# Side-chain recognition between a minibinder and a ParA family protein

The target was a ParA family protein from Gammaproteobacteria.

Target sequence: MCVSATVCSKGGVGKTTSTANLGGLLADAGFRVLLIDLDSQPTLSSYYELSQPAPGGVYELLATDLVDLDQIISKTAIPNLDIVVSNDYRNQLQQLLLNAPNGRFRLIGLLDRFSDRYDAILKRI

Starting minibinder sequence: RRITREELDAFLKSLADLLGESPADQQMKRLLRHIGEKFHAQHAADEEKMNDFMARMLSVAEEVANQ

The two are predicted to dock like this:
Amino acid sequence: MCVSATVCSKGGVGKTTSTANLGGLLADAGFRVLLIDLDSQPTLSSYYELSQPAPGGVYELLATDLVDLDQIISKTAIPNLDIVVSNDYRNQLQQLLLNAPNGRFRLIGLLDRFSDRYDAILKRI
Amino acid sequence: RRITREELDAFLKSLADLLGESPADQQMKRLLRHIGEKFHAQHAADEEKMNDFMARMLSVAEEVANQ
Repeated sequence: MCVSATVCSKGGVGKTTSTANLGGLLADAGFRVLLIDLDSQPTLSSYYELSQPAPGGVYELLATDLVDLDQIISKTAIPNLDIVVSNDYRNQLQQLLLNAPNGRFRLIGLLDRFSDRYDAILKRI
Repeated sequence: RRITREELDAFLKSLADLLGESPADQQMKRLLRHIGEKFHAQHAADEEKMNDFMARMLSVAEEVANQ
């Protein structure tokens, strides 16, 4: 059974600590969890030791025609918990999303590809 | 000792009482119930794991309620 949750509100559950704690609860309950750290400051990403870091992250997810998800999904040391790390250190994504046709719809299309691998997808914005 | 389903249900109600009635709060209530039920189905006989998990669920609910 696929459980999909978007944690996204102003001043609400989108806080880094809430996202991390909910992700851990889901992972410990046996759900396959993907965290996507869309914050330009990589605070959520900094919480995790990566057992299998990927060469890319959120920049490649949104800014390229990526077809190999294994190049952007890092495995954390926590079982069942993977992350697309925040790596927009040149602060380019905001401008790319404004200039690219269908920029924000790109994530929606890619979420379908994630749903075969993950039971829950949590976004930190 | 085993954490009974009645104990879980009472706990989940107490979490729900911390949250409001907005659509987002209702979604969070449903999510927390689902997570608790799934963990309980797997670990009801392990009191230490159940208490730790329920404490973590309470922490999330309190944090959401303080937003």

All structures and changes in binding described here came from a computational model, and none was measured.

## Helix 3 and its surroundings

The first mutant, R56→V in binder helix 3, came out behind the starting sequence in the prediction. The arginine had formed a salt bridge with target D28, hydrogen-bonded to the backbone of target G24 and lain against target L25. Valine, short and uncharged, kept only the L25 contact. The binder shifted, parting its H34 from target F31 and its F39 from target D28. The arginine's polar bonds may have helped hold the starting arrangement, which remained the parent sequence, the best so far.

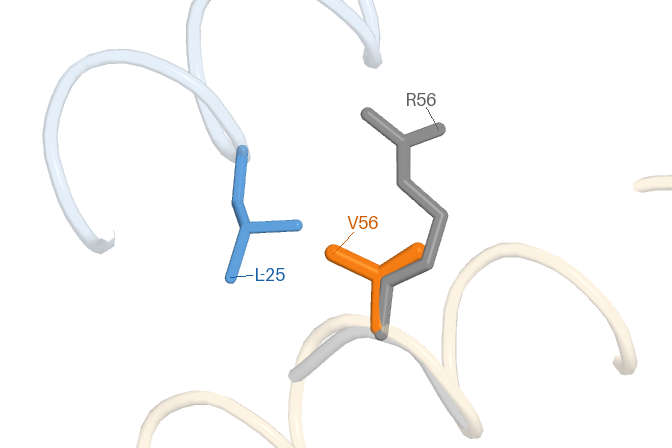
R56→V beside target L25, with the old binder laid onto the new pose, the old side chain gray, the new one orange and the target blue. Each close-up shows one of several predicted models, with close polar atoms joined by dashes; the text goes by what most predictions agree on, which may be fewer bonds.

A24→E, in binder helix 2, left predicted binding about the same. Neither alanine nor glutamate made a steady contact with the target, so the added charge apparently had nothing to act on. The substitution was not carried forward.

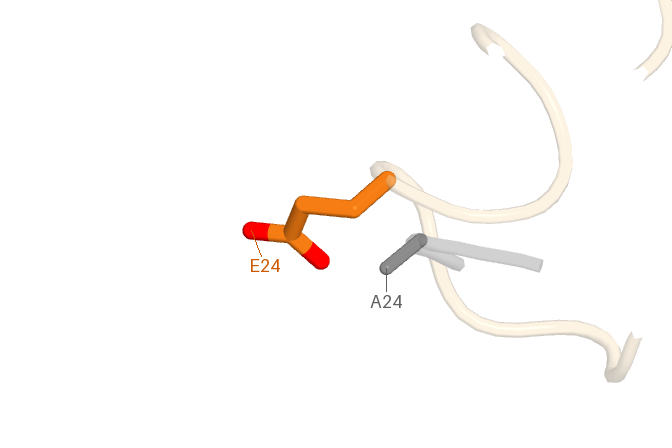
A24→E, with no target residue near enough to be drawn.

R56→L was combined with Q67→N at the binder's C-terminal end, and predicted binding was weaker. Leucine, like valine, touched target L25 but could not replace the arginine's polar bonds. Residue 67 exchanged a hydrogen bond to target K15 for backbone hydrogen bonds with target S9, K10 and G11. The binder moved, bringing its Q27 to target A5 and T6 while other helix 2 contacts lapsed. The new bonds evidently did not offset the losses, though neither substitution could be assigned its share.

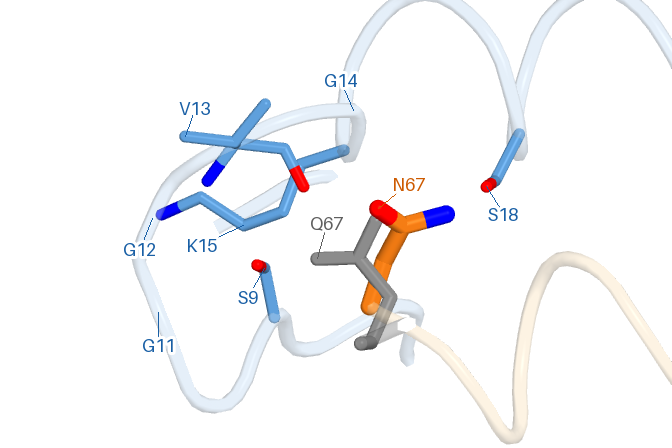
Q67→N beside target S9, G11 through K15, and S18.

With M57→R in helix 3, the mutant fell far behind in the prediction. The methionine had rested on target L25, an aliphatic side chain on a helix. The mutant could not be placed reliably on the target, so its contacts were unknown. A likely explanation was the cost of bringing a charged group against a nonpolar surface.

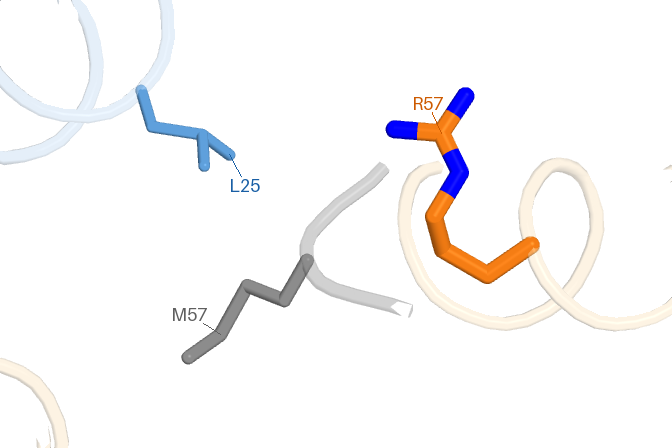
M57→R near target L25, with the mutant laid onto the parent's pose.

Predicted binding was also much weaker for the pair M28→R and R56→M. Binder M28, in helix 2, had only grazed target V13 and L22. The pair put a charge near those nonpolar residues and removed the salt bridge to target D28. No dependable bound arrangement emerged, and either substitution or both could have been responsible.

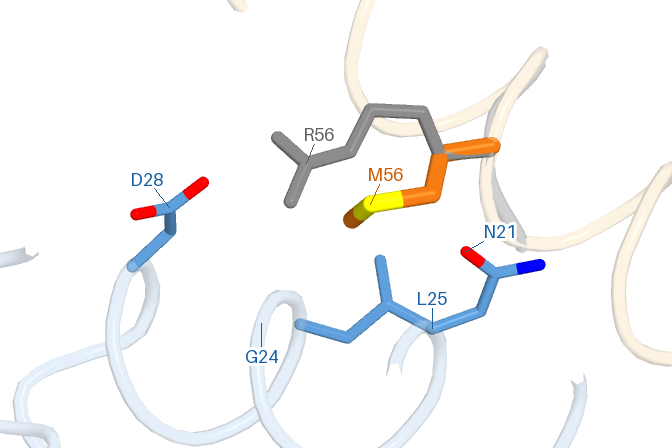
R56→M near target N21, G24, L25 and D28, with the mutant laid onto the parent's pose.

The R56→Y mutant came out behind the parent sequence in the prediction. Tyrosine only brushed target L25 and reproduced neither polar bond. The binder shifted again, its Q27 reaching target A5 and T6 while its L31, H34 and F39 each lost a partner. In this setting, an aromatic ring seemed no substitute for the arginine's reach and charge.

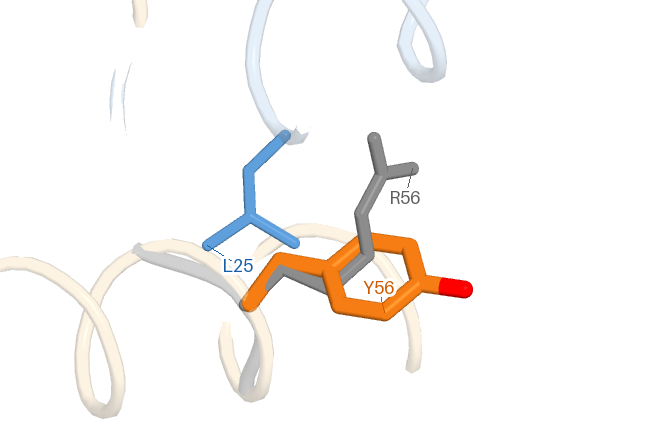
R56→Y beside target L25, with the old binder laid onto the new pose.

## The patch around target L25 and A29

F53→S, in binder helix 3, made predicted binding much weaker. The phenyl ring had covered target L25 and D28, and without it the model found no convincing placement. Serine is small and polar, and probably left uncovered a surface that the ring had shielded from water.

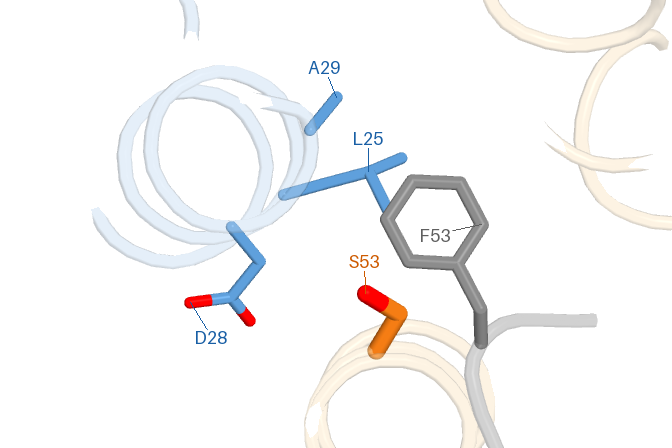
F53→S beside target L25, D28 and A29.

In helix 2, F39→M put the mutant behind in the prediction. Phenylalanine had lain against target D28 and A29, whereas methionine met target F31 in a shifted complex. Binder A24 and Q27 gained contacts around the target's first strand, but binder Q42 lost its hydrogen bond to the backbone of target A29, and binder L31 and H34 lost contacts too. A flexible chain may have braced this region less well than a rigid ring.

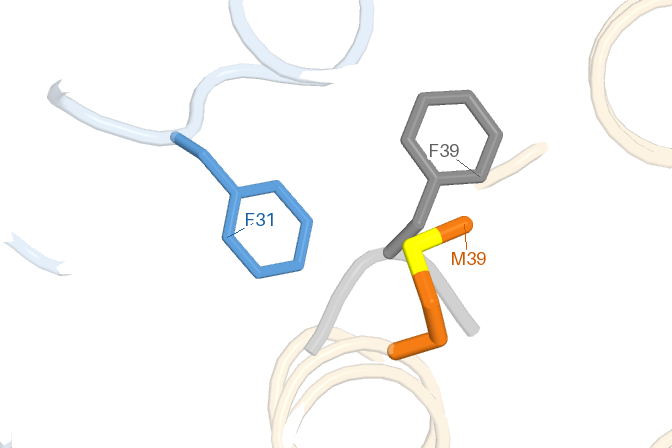
F39→M beside target F31, with the old binder laid onto the new pose.

A mutant carrying I35→Q and F53→L finished far behind in the prediction. Binder I35, in helix 2, had touched target L25 and L26, sharing L25 with binder F53. Making one side chain polar and the other smaller plausibly disrupted this hydrophobic cluster, but there was no trustworthy structure, and the two effects could not be separated.

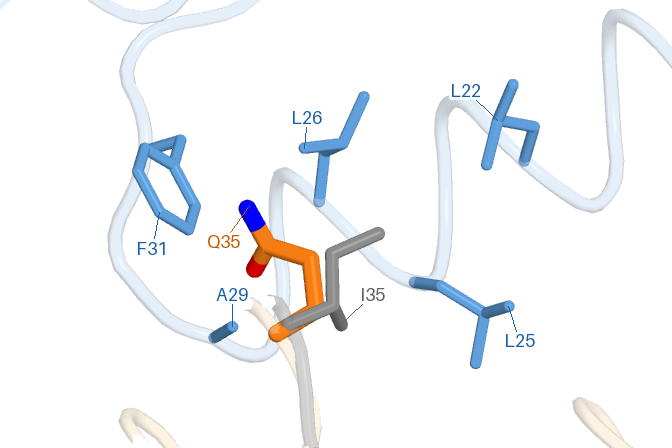
I35→Q among target L22, L25, L26, A29 and F31, with the mutant laid onto the parent's pose.

Predicted binding was weaker after F53→Y. Although it differed by only a hydroxyl, tyrosine made just glancing contact with target L25 and D28. Binder F39 gained contact with target L25, but binder V60 lost it, and the hydrogen bond from binder Q42 disappeared. The site appeared to accommodate a polar tip poorly.

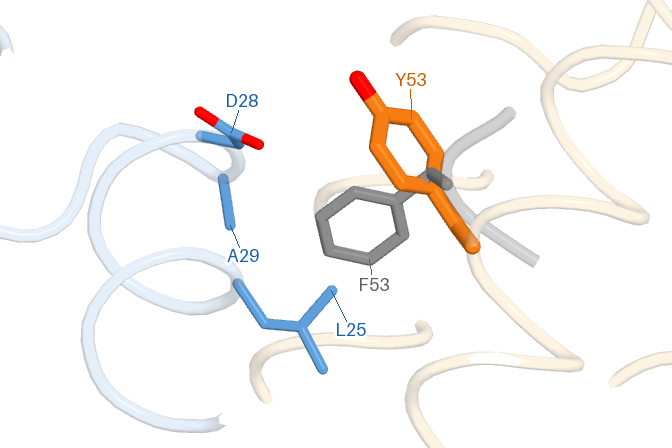
F53→Y beside target L25, D28 and A29.

## Helix 2 and the neighbouring helices

L15→V in helix 1, together with A24→E, came out ahead in the prediction and became the new parent sequence. Residue 15 had no steady target contact before or after, but E24 now lay against target T6 and C8. The binder had shifted: its L31 left target L22 for the strand at S4 and A5, and its Q27 also met A5. Since A24→E alone had made little difference, L15→V seemed to matter, by itself or with the glutamate. It may have altered the binder's internal packing, which the interface contacts could not establish.

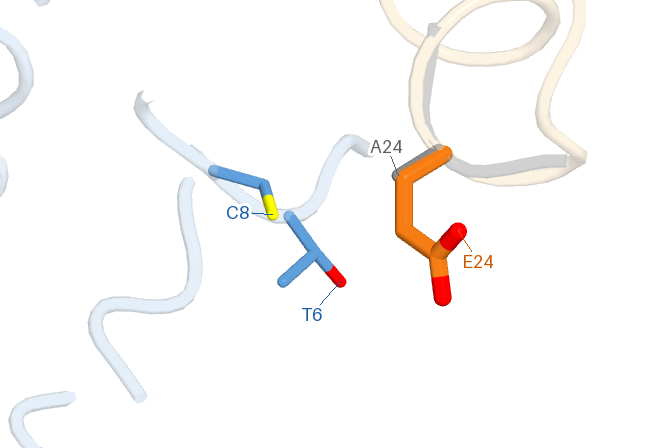
A24→E beside target T6 and C8, with the old binder laid onto the new pose.

Against this parent sequence, K38→L in helix 2 with E63→S in helix 3 gave much weaker predicted binding. Leucine kept the lysine's contact with target F31, and serine hydrogen-bonded to target S18 where glutamate had bonded to target N21. These modest differences did not explain so large a loss. The removal of charged side chains may have contributed.

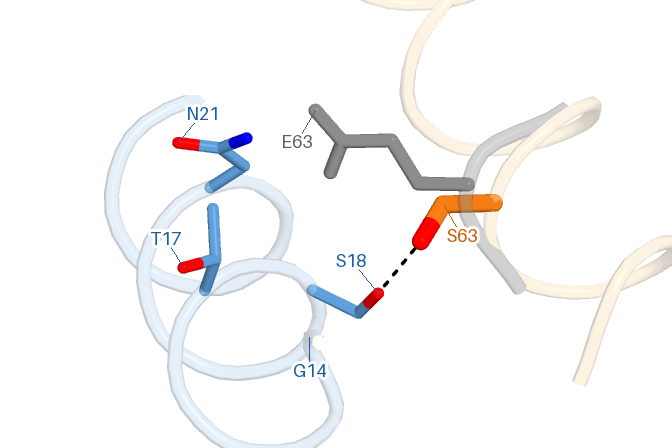
E63→S near target G14, T17, S18 and N21.

The F53→K mutant trailed far behind in the prediction. In the parent sequence the ring sat on target L25 and A29, and with lysine no reliable complex was obtained. Taken with serine and tyrosine, this suggested that the position needed a large, wholly nonpolar side chain.

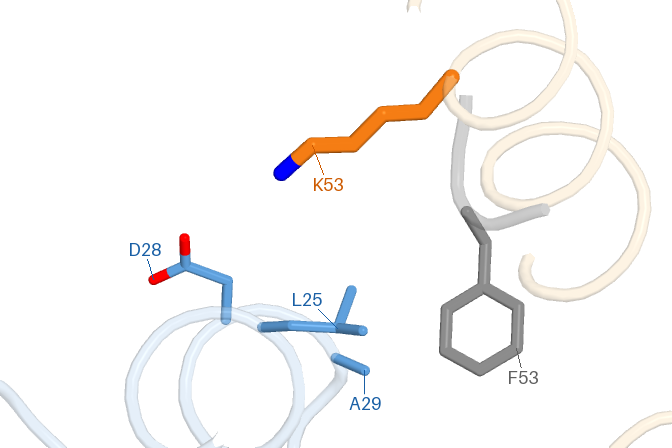
F53→K near target L25, D28 and A29, with the mutant laid onto the parent's pose.

L31→I, in helix 2, weakened predicted binding. Leucine had spanned target V3, S4 and A5 along the strand, whereas isoleucine reached only V3. The binder moved and recovered some of its starting contacts, but its E24 lost target T6 and its H34 lost target V3. The two side chains are isomers, so the position of the branch probably determined the fit.

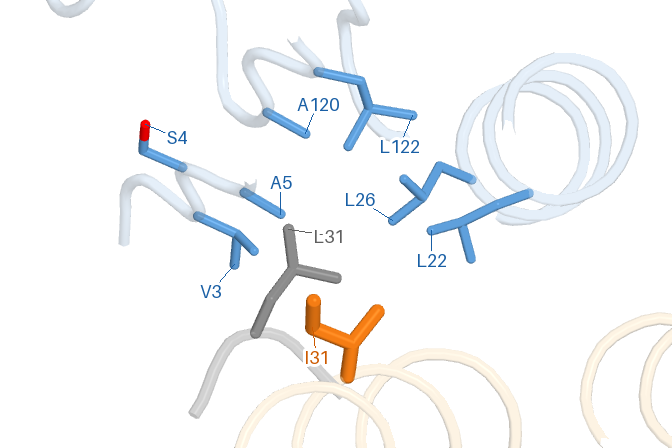
L31→I among target V3, S4, A5, L22, L26, A120 and L122.

## The centre and rim of the interface

The combination of I35→V and R56→E came out about level in the prediction and was not kept. Valine preserved the contacts with target L26 and F31. Glutamate still lay on target L25 but lost the salt bridge to target D28. That bridge may have mattered less in this parent sequence than at the start, although compensation by the valine could not be excluded.

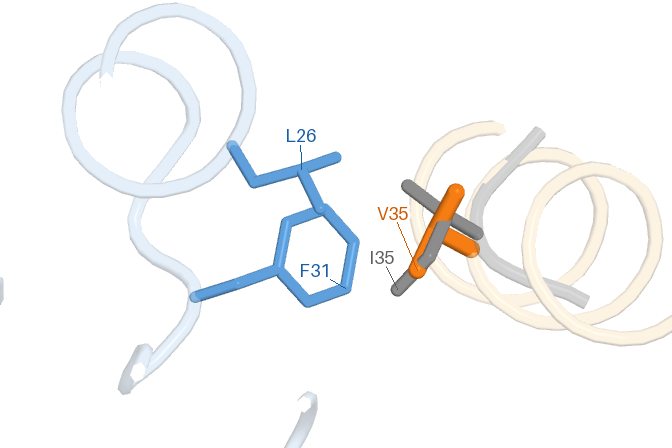
I35→V beside target L26 and F31.

Predicted binding was stronger with I35→M, which joined the parent sequence. Methionine touched target L26 and F31, as isoleucine had, and nearby binder K38 gained a salt bridge with target D119. The longer, unbranched chain may have settled more easily into the hydrophobic patch and allowed the lysine to reach its partner.

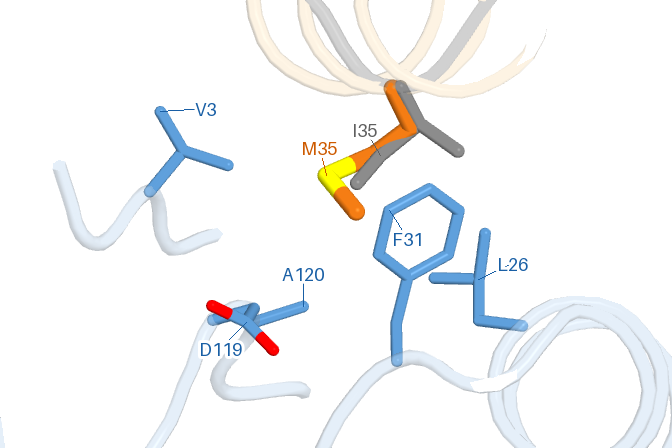
I35→M among target V3, L26, F31, D119 and A120.

E63→L left predicted binding essentially unchanged, and the parent sequence kept its glutamate. A hydrogen bond to target N21 gave way to simple packing on the same residue, while binder R56 added packing against target D28. The hydrogen bond was perhaps worth little, as is common where water competes for both partners.

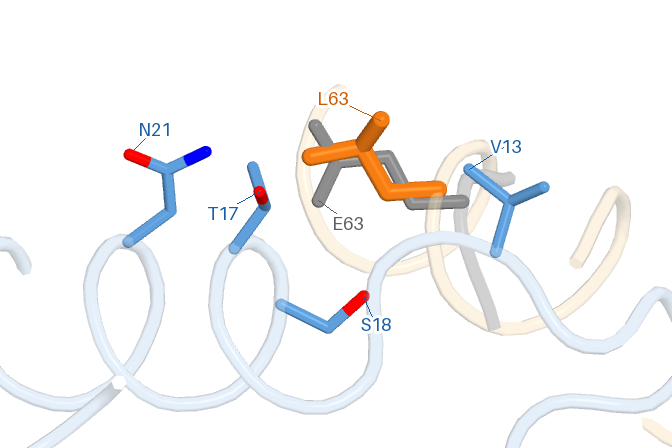
E63→L near target V13, T17, S18 and N21.

Two helix 3 substitutions, R56→D and V64→P, together put the mutant far behind in the prediction. Aspartate stayed on target L25 but replaced the salt bridge with a like charge near target D28. Proline lost the valine's faint contacts with target C8 and S18, and binder E63 lost its bond to target N21. Because an acidic residue 56 had been tolerated in another pair, distortion of the helix by proline was a reasonable suspect, though it was not tested alone.

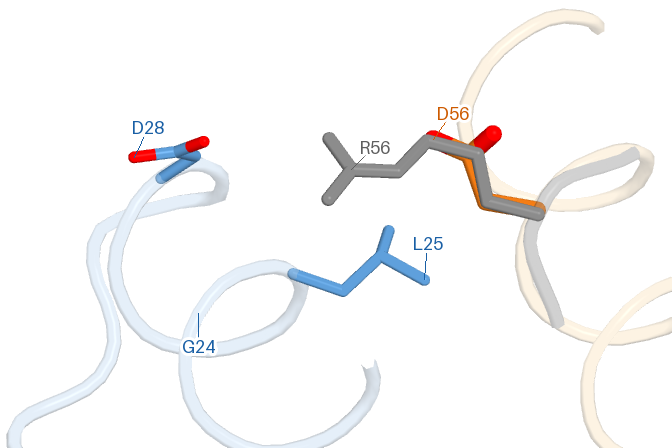
R56→D beside target G24, L25 and D28.

For L31→Y, predicted binding was much weaker. Tyrosine retained the contacts with target V3, S4 and A5 and added target L22, L26, A120 and L122. Meanwhile binder E24 lost target T6, and binder H34 lost target M1. The ring may have crowded the site or buried its hydroxyl without a partner, so that wider contact did not mean a better fit.

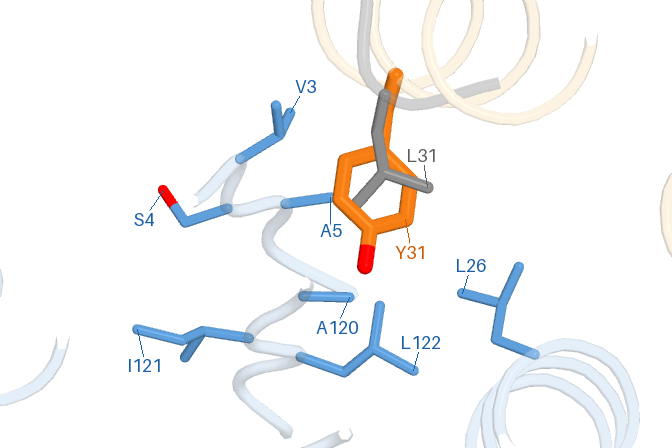
L31→Y among target V3, S4, A5, L26, A120, I121 and L122.

## The assembled interface

The best design overall carried L15→V, A24→E and I35→M. It came out far ahead of the starting sequence in the prediction, and its interface was modelled with confidence.

Final sequence: RRITREELDAFLKSVADLLGESPEDQQMKRLLRHMGEKFHAQHAADEEKMNDFMARMLSVAEEVANQ

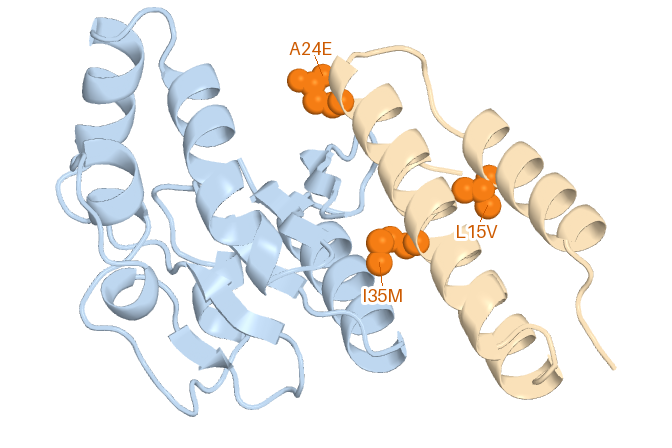
The whole final complex, with the target pale blue, the binder pale orange and the side chains that differ from the start as orange spheres.

The predictions favored a binder that laid helix 2 along the target's first strand and adjoining hydrophobic patch, with helix 3 against the target helix bearing L25. On helix 2, position 31 did best as leucine against target V3 to A5, and position 35 as methionine against target L26 and F31. Binder F39 was preferred to methionine in the starting sequence. On helix 3, position 53 called for phenylalanine over target L25 and A29, and position 57 for methionine over arginine. Valine at binder position 15, away from the target, was favored in company with E24.

The polar contacts gave a less uniform picture. Binder R56, paired with target D28, was preferred to the uncharged replacements tried, yet glutamate was tolerated later alongside I35→V. Binder K38 paired with target D119 but was never varied alone, and position 63 accepted glutamate or leucine. The predictions argued most consistently against polar or charged groups in the hydrophobic centre and against a β-branched or bulky aromatic residue at position 31. With less certainty, they also disfavored proline in helix 3 and replacing K38 and E63 together.